The target is the uncharacterized protein DR_2585 from Deinococcus radiodurans.

Target sequence: MSHTHFDLTALPQSARYKLLTATVVPRPIAWVGTRGSGETGKLGFNLAPYSFFGLMGSEPPVVAFAPGDRADGTPKDSALNIGSGGEFTVSLVSAALAAVMNLSATDFPRGMDEAQALGIQLAPGRRVQVPHVAAAPAALECREVQTVSIGRTRIILGEVLGLWLREDAVLDAEKHHVDTAALDLVGRMGGRGTYTHTRDTFELGRLTYAQWQEQWQAREEGDHSEK

Starting minibinder sequence: SEYEEIREEIKAAFDEAVRILEEKGKEISHDEVNELLLKLSELDERAEEVDPELADIAKYAMFAVGTFGIGNIEKYREYVSMAREALDSA

Structure prediction before any mutation:
């Protein structure tokens, strides 16, 4: 089997984007809710999806998403609304919400609220003042703790302060057991508008060091018993 | 003309989408909604290069399909009405 090498430093931005977004898959989706300042208060609430998103740590709990900058170097609306120490929400996207989430990325006429235009019901936060998508199977309440800028790449790191979870995904609230399959989340794939379901999963077991040692010793004894 | 050709394709796709949605009602699957949206999205892209008003019609049709898909029938009816009025004026 042969491989092709692409030197990204020798390619234009569009080619780099195409290659990376077609190969770094599946990507989780952050449907990011933000609230505009009084100066941008005509819309009040902004809702935009990003597939440059992930869980980055657990002590403290941190997620990252990258809205990036526009071609002219200015921040996108989500980044402007958040700023330093700003609050935001991440609604996770089920198969039932995927079509409306994708439509929310459409260039709406100015002065049109995306959530209102698409009939997306919002729910108020508890730990943050920013609402989230009410029908989302899970929603994260976040506060920006650091933003990293590298050229036009903007990465917003948020500490997760709260988690809303749809009741049918709660297996045991006291033990904090979650039915991940009930969330029915989708992921972004490469190409135009391609997504994946997360329904077809498989499990791999892991060995402890002790279990690995037992297998190693058993193999060693088997080898010596052959003559 | 290219304008009339795209306008007729948008009308046909919109009419078919409405028929399918209303025939299936709550039984429509998310995959079926996505298929309808994909067809309309391709027409929206073609319309954008010809006439912004045609592209708006395609978008109204897409919003009708999307809002139906999440069960918001009030918004669905609003967008169906908007798409029909825009087609009648085009």
């Amino acid at each position: 089997m042969s491989h092709t090498h692409f030197d990204l430093t020798a390619l234009p931005q569009s080619a780099r984007y195409k290659l990376l977004t077609a190969t770094v898959v599946p990507r989780p989706i952050a449907w990011v809710g933000t609230r505009g300042s009084g100066e941008t208060g005509k819309l009040g609430f902004n809702l935009a999806p990003y597939s440059f998103f992930g869980l980055m740590g657990s002590e403290p709990p941190v997620v990252a998403f990258a809205p990036g900058d526009r071609a002219d170097g200015t921040p996108k609306d989500s980044a402007l609304n958040i700023g330093s120490g700003g609050e935001f929400t991440v609604s996770l996207v089920s198969a039932a919400l995927a079509a409306v989430m994708n439509l929310s990325a459409t260039d709406f006429p100015r002065g049109m609220d995306e959530a209102q235009a698409l009939g997306i019901q919002l729910a108020p936060g508890r730990r943050v003042q920013v609402p989230h998508v009410a029908a989302a199977p899970a929603a994260l309440e976040c506060r920006e703790v650091q933003t990293v800028s590298i050229g036009r790449t903007r990465i917003i790191l948020g500490e997760v302060l709260g988690l809303w979870l749809r009741e049918d995904a709660v297996l045991d609230a006291e033990k904090h057991h979650v039915d991940t399959a009930a969330l029915d989340l989708v992921g972004r794939m490469g190409g135009r508008g391609t997504y994946t379901h997360t329904r077809d999963t498989f499990e791999l077991g892991r060995l402890t060091y002790a279990q690995w040692q037992e297998q190693w010793q058993a193999r060693e004894e088997g080898d010596h018993s052959e003559k | 003309s290219e304008y009339e050709e795209i306008r007729e394709e948008i009308k046909a796709a919109f009419d078919e989408a409405v028929r399918i949605l209303e025939e299936k009602g709550k039984e429509i699957s998310h995959d079926e909604v996505n298929e309808l949206l994909l067809k309309l999205s391709e027409l929206d892209e073609r319309a954008e290069e010809v006439d912004p008003e045609l592209a708006d019609i395609a978008k109204y049709a897409m919003f009708a399909v999307g809002t139906f898909g999440i069960g918001n029938i009030e918004k669905y009816r609003e967008y169906v009405s908007m798409a029909r009025e825009a087609l009648d004026s085009a």

All structures and binding changes described here are computational predictions, not experimental observations.

Round 1 combines S29T, H30P, K59L and N72A, and the result scores above the starting design. On binder helix 2, Pro30 takes over histidine's place against target Ala95 and Ala96. The binder's loop residue 72 trades a backbone hydrogen bond to target Gly119 for packing there, and nearby Ile70 now reaches target Ile120. Binder Leu59 only grazes target Thr106, and Thr29 makes no lasting contact. Closer nonpolar packing may explain the gain, and all four mutations carry forward as the current lead.

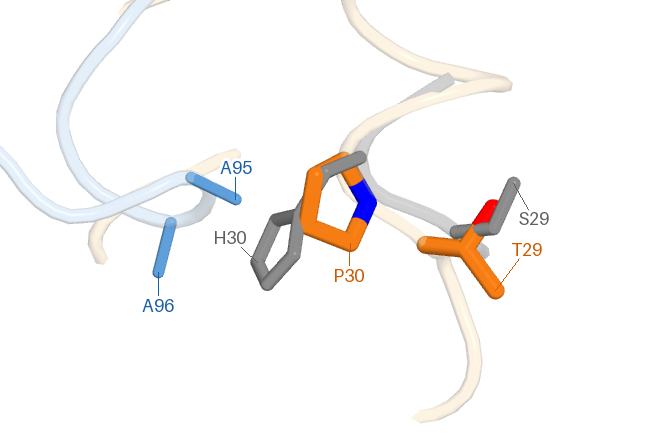
H30P and S29T near target Ala95 and Ala96, with old side chains gray, new ones orange and target residues blue. Only one of the repeated predictions is pictured each time, with dashes for its possible hydrogen bonds; a bond that most other predictions lack is treated as absent in the text.

Round 2 tries D31H, E45D and G66Q, giving a far poorer predicted binder. In the current lead, Glu45 forms a salt bridge with target Arg192, while Asp31 and Gly66 brush target His197 and Leu103, respectively. The mutant cannot be placed reliably, so crowding by glutamine where there was no side chain is only a guess.

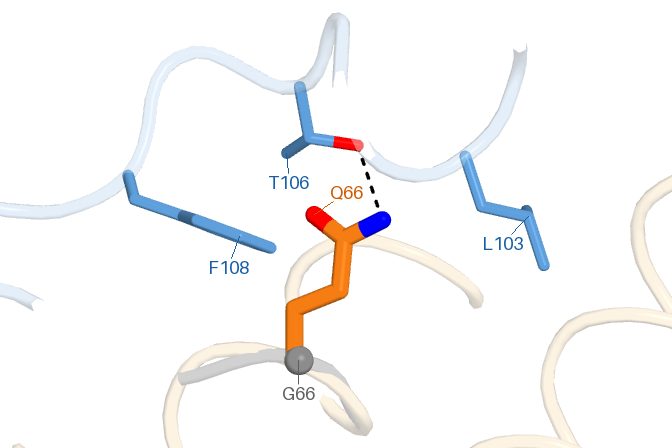
G66Q with target Leu103, Thr106 and Phe108, the old binder overlaid on the new pose.

With E45D, F63Y, I70V and K75H in round 3, the modelled interaction gets much weaker. Binder Asp45 keeps the salt bridge, Tyr63 adds a hydrogen bond to target Thr106, and His75 adds contacts with target Leu118 and Gly119. However, the shorter Val70 misses target Ile120, and binder Pro30 leaves target Ala95. Lost hydrophobic packing may outweigh the additions, though the contacts hardly explain so large a drop.

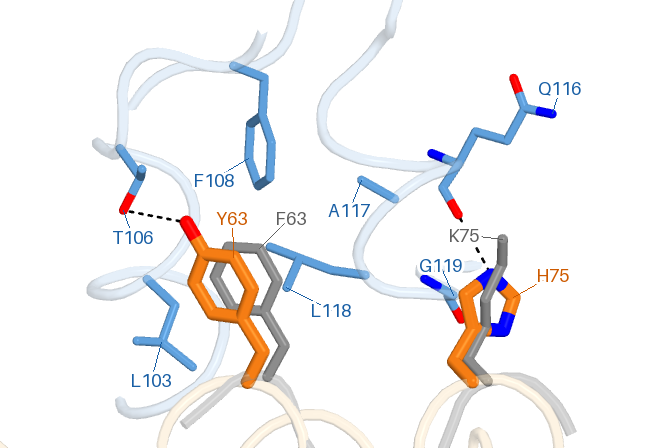
F63Y and K75H among target Leu103, Thr106, Phe108 and Gln116 through Gly119.

Round 4, with L59Q, A72F and K75Y, scores far below the current lead and yields no trustworthy binding geometry. Before the change, binder Ala72 rests against target Gly119 and Lys75 hydrogen-bonds to the backbone of target Gln116. Two aromatic rings may be too bulky so near the target's main chain.

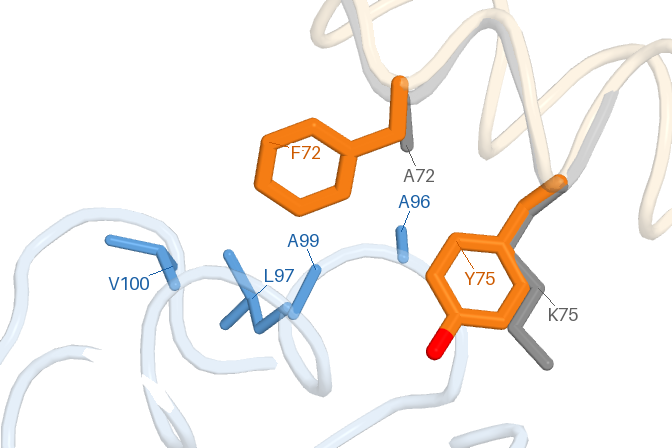
A72F and K75Y with target Ala96, Leu97, Ala99 and Val100, the old binder overlaid on the new pose.

In round 5, the combination of N34W, S41W and F63L is computed to be unfavorable. Both tryptophans add contacts around target Gly193. Yet binder Phe63, on helix 3, spans target Leu103, Thr106, Phe108 and Leu118, whereas leucine retains only Phe108, and binder Lys75 loses its hydrogen bond too. The added surface apparently cannot make up for leaving this largely hydrophobic patch underfilled.

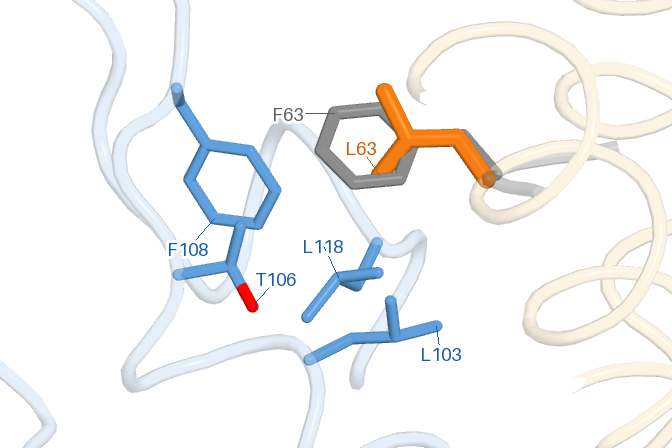
F63L beside target Leu103, Thr106, Phe108 and Leu118.

Round 6 introduces P30N, A72N, Y79N and S81A, making a poorer predicted binder. Binder Asn30 loses target Ala95, Asn72 regains its hydrogen bond to target Gly119, and Asn79 keeps tyrosine's bond to the backbone of target Ala117. Ala81 of the binder makes no contact. Salt bridges to target Arg110 appear, but binder Phe63 leaves target Thr106 and Ile70 leaves target Ile120, losses that may matter more.

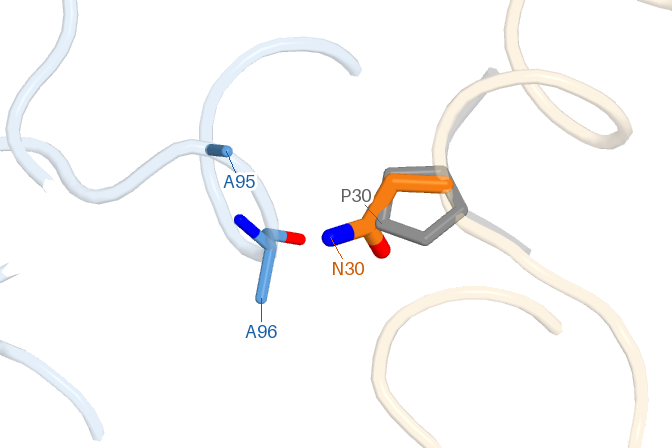
P30N next to target Ala95 and Ala96.

P30Y, A72N and A86S make up round 7, which scores below the current lead. Binder Tyr30 keeps proline's contacts and adds target His197, while Ser86 stays off the interface. Asn72 again hydrogen-bonds to target Gly119, and the same packing on target Thr106 and Ile120 disappears. This repetition suggests that asparagine in the binder loop seats helix 3 less well than alanine does.

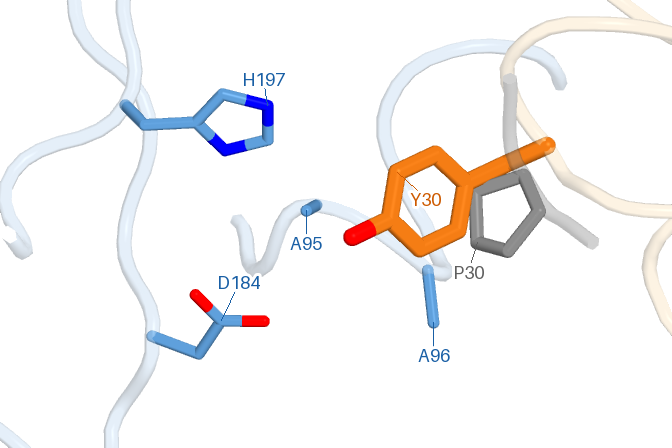
P30Y with target Ala95, Ala96, Asp184 and His197.

Round 8 brings P30I, D31T and A72D, and the modelled interaction becomes far weaker. No dependable complex emerges to show why. Plausibly, the binder misses rigid Pro30 against target Ala95 and Ala96, or Asp72 puts an unwelcome charge beside the backbone of target Gly119.

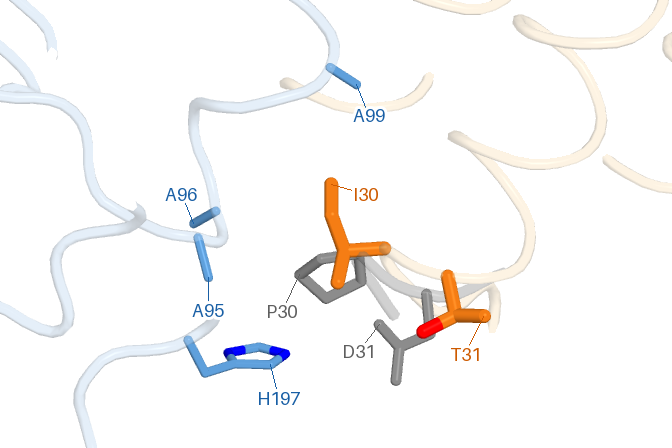
P30I and D31T near target Ala95, Ala96, Ala99 and His197.

Round 9 tests D44Q, I57T, G66A and Y79H, a set computed to be unfavorable. Binder Ala66 meets target Ala99, His79 preserves the bond to target Ala117, and Asp31 engages target His197 and Arg199. Meanwhile, binder Met62, Phe63 and Ile70 lose target Leu103, Thr106 and Ile120, respectively. Looser packing along helix 3 is a likely cause, but no single mutation can be blamed; binder positions 44 and 57 have no stable contact before or after.

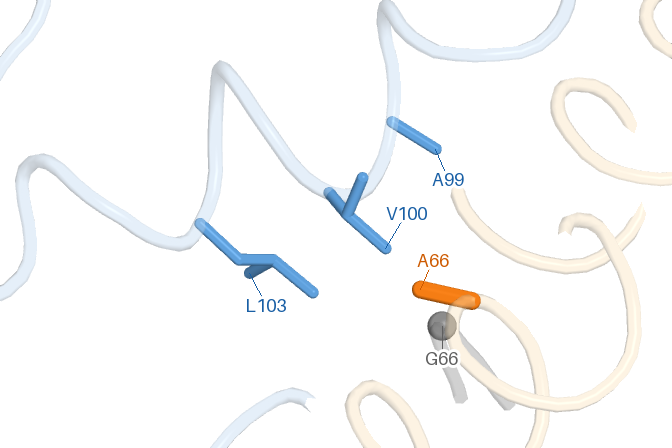
G66A facing target Ala99, Val100 and Leu103.

In round 10, N34D, D44N, I70A and Y79F produce a much poorer predicted binder, whose placement is uncertain. Alanine is probably too short to replace binder Ile70 against target Val100 and Ile120. Phenylalanine also lacks the hydroxyl with which binder Tyr79 can bond to the backbone of target Ala117.

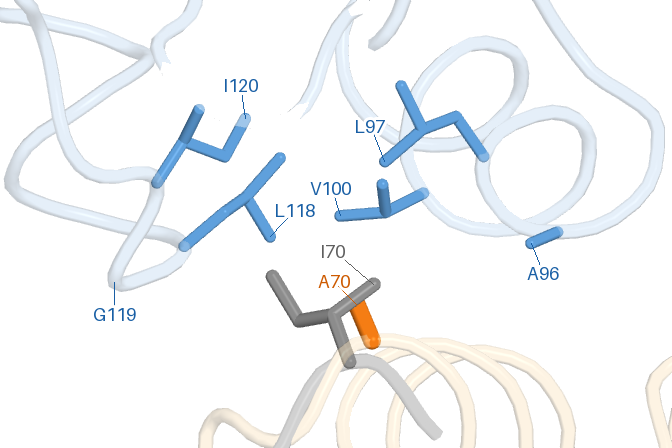
I70A among target Leu97, Val100, Leu118 and Ile120.

Round 11 applies P30H, L37V, M62Q and Y79N and scores well below the current lead, a large drop. In that lead, Leu37 lies against target Ala99 and Leu103, and Met62 also touches target Leu103. Shrinking one and making the other polar could thin this hydrophobic cover, but without a credible pose the cause stays open.

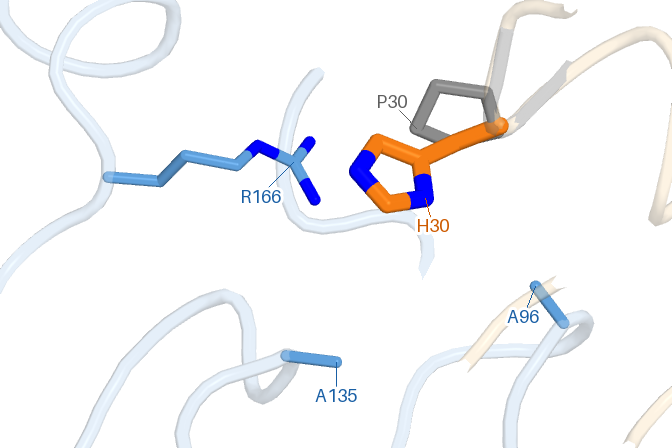
P30H with target Ala96, Ala135 and Arg166, the old binder overlaid on the new pose.

With L37F, M62V, T67V and K75F in round 12, predicted binding is essentially unchanged, and the current lead stays. Binder Phe37 adds target Asn102, Val62 withdraws from target Leu103, and Val67 sits on target Leu118 as threonine does. Binder Phe75 exchanges lysine's hydrogen bond for packing against target Ala117 and Gly119. Elsewhere, new polar contacts appear while binder Phe63 loses target Thr106 and Phe108, so gains and losses seem to cancel.

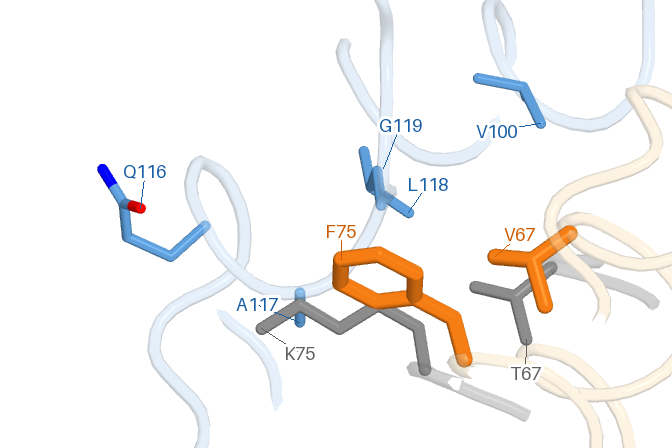
K75F and T67V near target Val100 and Gln116 through Gly119.

Round 13 combines D31H, G66L and I70F and is computed to be strongly unfavorable. The binder finds no convincing position. Its Gly66 and Ile70 sit one helical turn apart, facing the target surface around Val100 and Leu103, and enlarging both may hold helix 3 away even though the new side chains are hydrophobic.

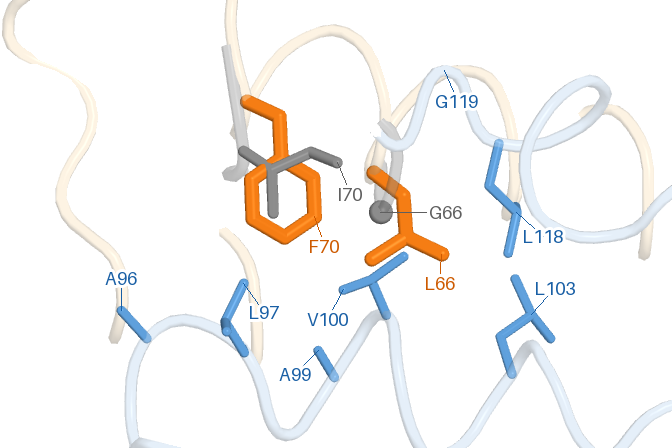
I70F and G66L with target Leu97, Ala99, Val100, Leu103 and Leu118.

In round 14, L37V, D44N and G66A make the modelled interaction stronger. Where glycine only skims target Leu103, the methyl of binder Ala66 fits against target Ala99 and Val100. Binder Val37 gives up most of leucine's packing, and Asn44 remains out of contact. The binder also gains a salt bridge from Asp31 to target Arg199 and a hydrogen bond from Asn34 to the backbone of target Ala95. Each mutation has already appeared in a lower-scoring set, so the accompanying changes evidently matter. All three join the current lead.

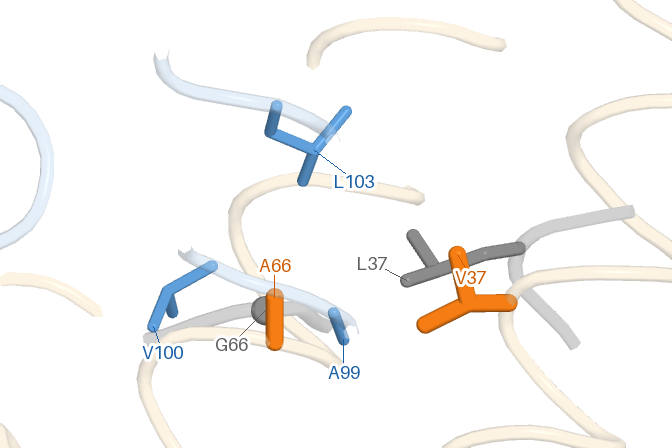
G66A and L37V beside target Ala99, Val100 and Leu103.

Round 15, with I6V, E27G, I57T and S81A, scores about level with the current lead and is not kept. None of these binder positions holds a contact with the target before or after. Binder Phe63 loses target Thr106, suggesting that this contact alone counts for little.

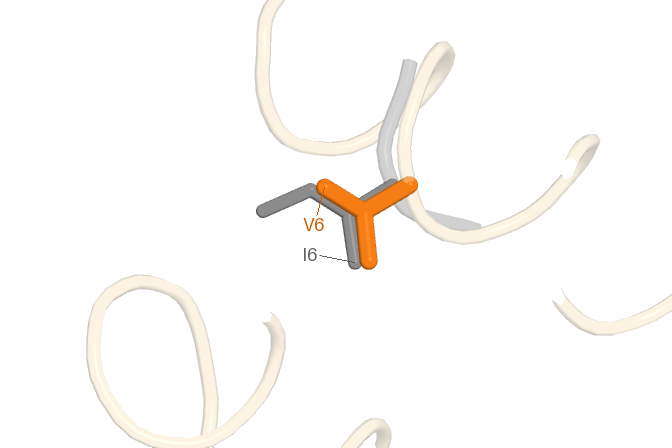
I6V, with no target residue close enough to be drawn.

P30L, A66L and A72Y in round 16 give a far poorer predicted binder with no well-defined pose. All three replace compact binder residues lying directly on the target: Pro30 on target Ala95 and Ala96, Ala66 on target Ala99 and Val100, and Ala72 on target Gly119. The extra bulk probably has nowhere to go.

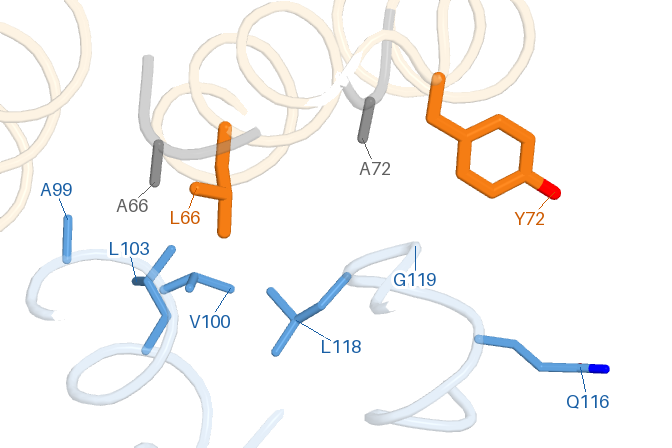
A66L and A72Y near target Ala99, Val100, Leu103, Leu118 and Gly119.

Round 17 makes E45W, I70G and Y79F, and the modelled interaction weakens sharply. The new arrangement is unreliable, but tryptophan cannot reproduce binder Glu45's salt bridge to target Arg192, and glycine offers no side chain to target Val100 and Ile120. As in round 10, binder position 79 also loses its hydroxyl, so these effects cannot be separated.

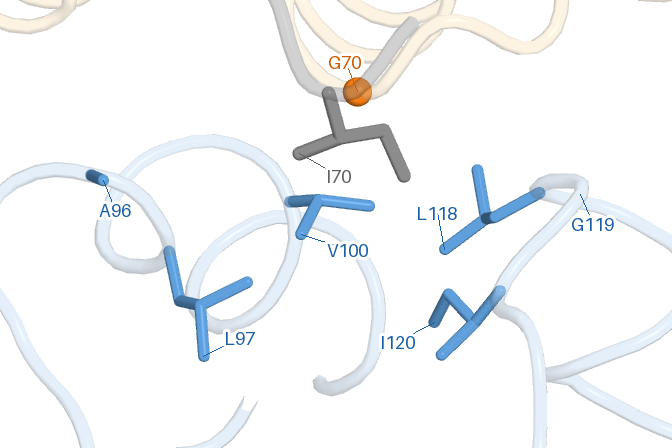
I70G among target Leu97, Val100, Leu118 and Ile120.

In round 18, D31N, T67Y and A72Q are computed to be highly unfavorable, leaving the binding mode unresolved. Asparagine removes the charge that pairs binder Asp31 with target Arg199. The larger residues at binder positions 67 and 72 may also crowd target Leu118 and Gly119, where threonine and alanine fit.

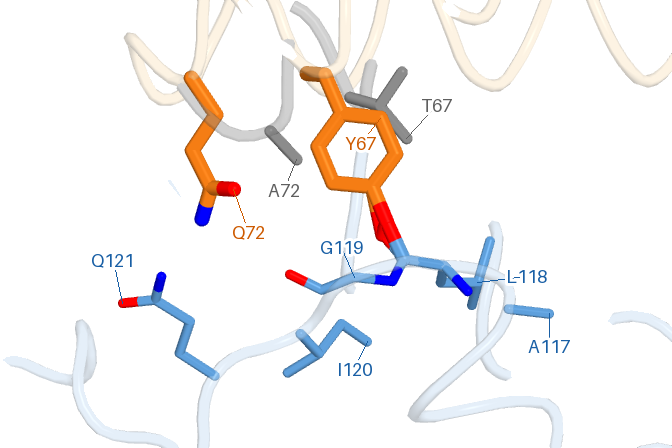
T67Y and A72Q along target Ala117 through Gln121.

Round 19 introduces N34F, S81A and M82L, yielding a better predicted binder. Binder position 34 gives up its backbone hydrogen bond to target Ala95 and instead lays a ring across target Ala95 and Ala98, whose short side chains plausibly offer it a flat nonpolar surface. Binder Asp31 adds a hydrogen bond to target His197, Ile70 reaches target Leu97, and Lys75 meets target Gly119. Because binder Ala81 and Leu82 stay off the interface, Phe34 is the likeliest contributor, though it is not tested alone. All three are kept.

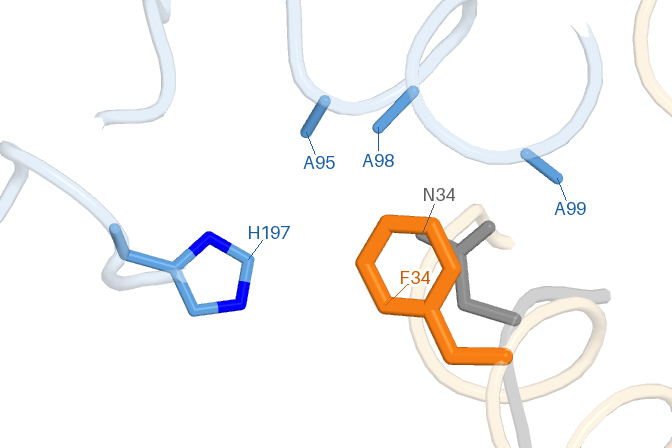
N34F beside target Ala95, Ala98, Ala99 and His197.

The round 19 design is the best overall, carrying S29T, H30P, N34F, L37V, D44N, K59L, G66A, N72A, S81A and M82L. It scores far above the starting design, and its interface is predicted with moderate confidence.

Final sequence: SEYEEIREEIKAAFDEAVRILEEKGKEITPDEVFELVLKLSELNERAEEVDPELADIALYAMFAVATFGIGAIEKYREYVALAREALDSA

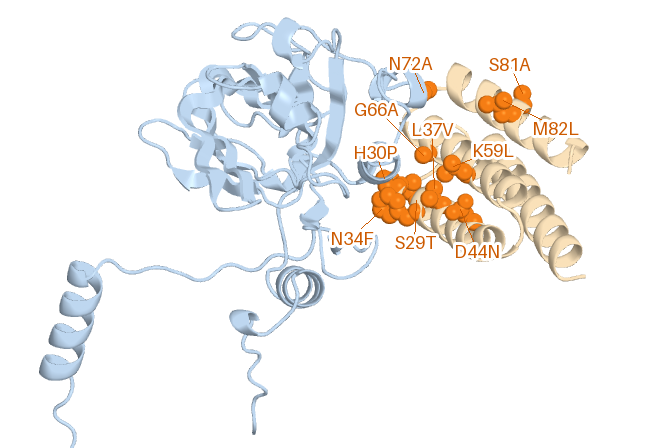
The final complex, with the target pale blue, the binder pale orange and side chains that differ from the start as orange spheres.

Since every round changes several residues, the preferences at individual positions are inferences. The predictions favor close nonpolar packing on the target's Ala95 to Leu103 region and its Gln116 to Ile120 segment. Binder helix 3 supplies the center: Phe63 spans target Leu103, Phe108 and Leu118, small Ala66 meets target Ala99 and Val100, and Ile70 fills the space by target Leu97, Val100 and Ile120. A compact threonine or valine at binder position 67 suits target Leu118.

Around this center, the predictions favor binder Pro30 and Phe34 over the target's helical alanines, an acidic Asp31 toward target His197 and Arg199, and a small Ala72 against target Gly119. On binder helix 4, Lys75 and Tyr79 offer hydrogen bonds to the backbone of target Gln116 and Ala117, although position 75 appears more tolerant. The changes to avoid, by these predictions, are bulky residues at binder positions 66, 67 and 72, shrinking or enlarging Ile70, replacing Pro30 or Tyr79, and gaining peripheral contacts at the expense of the central hydrophobic packing.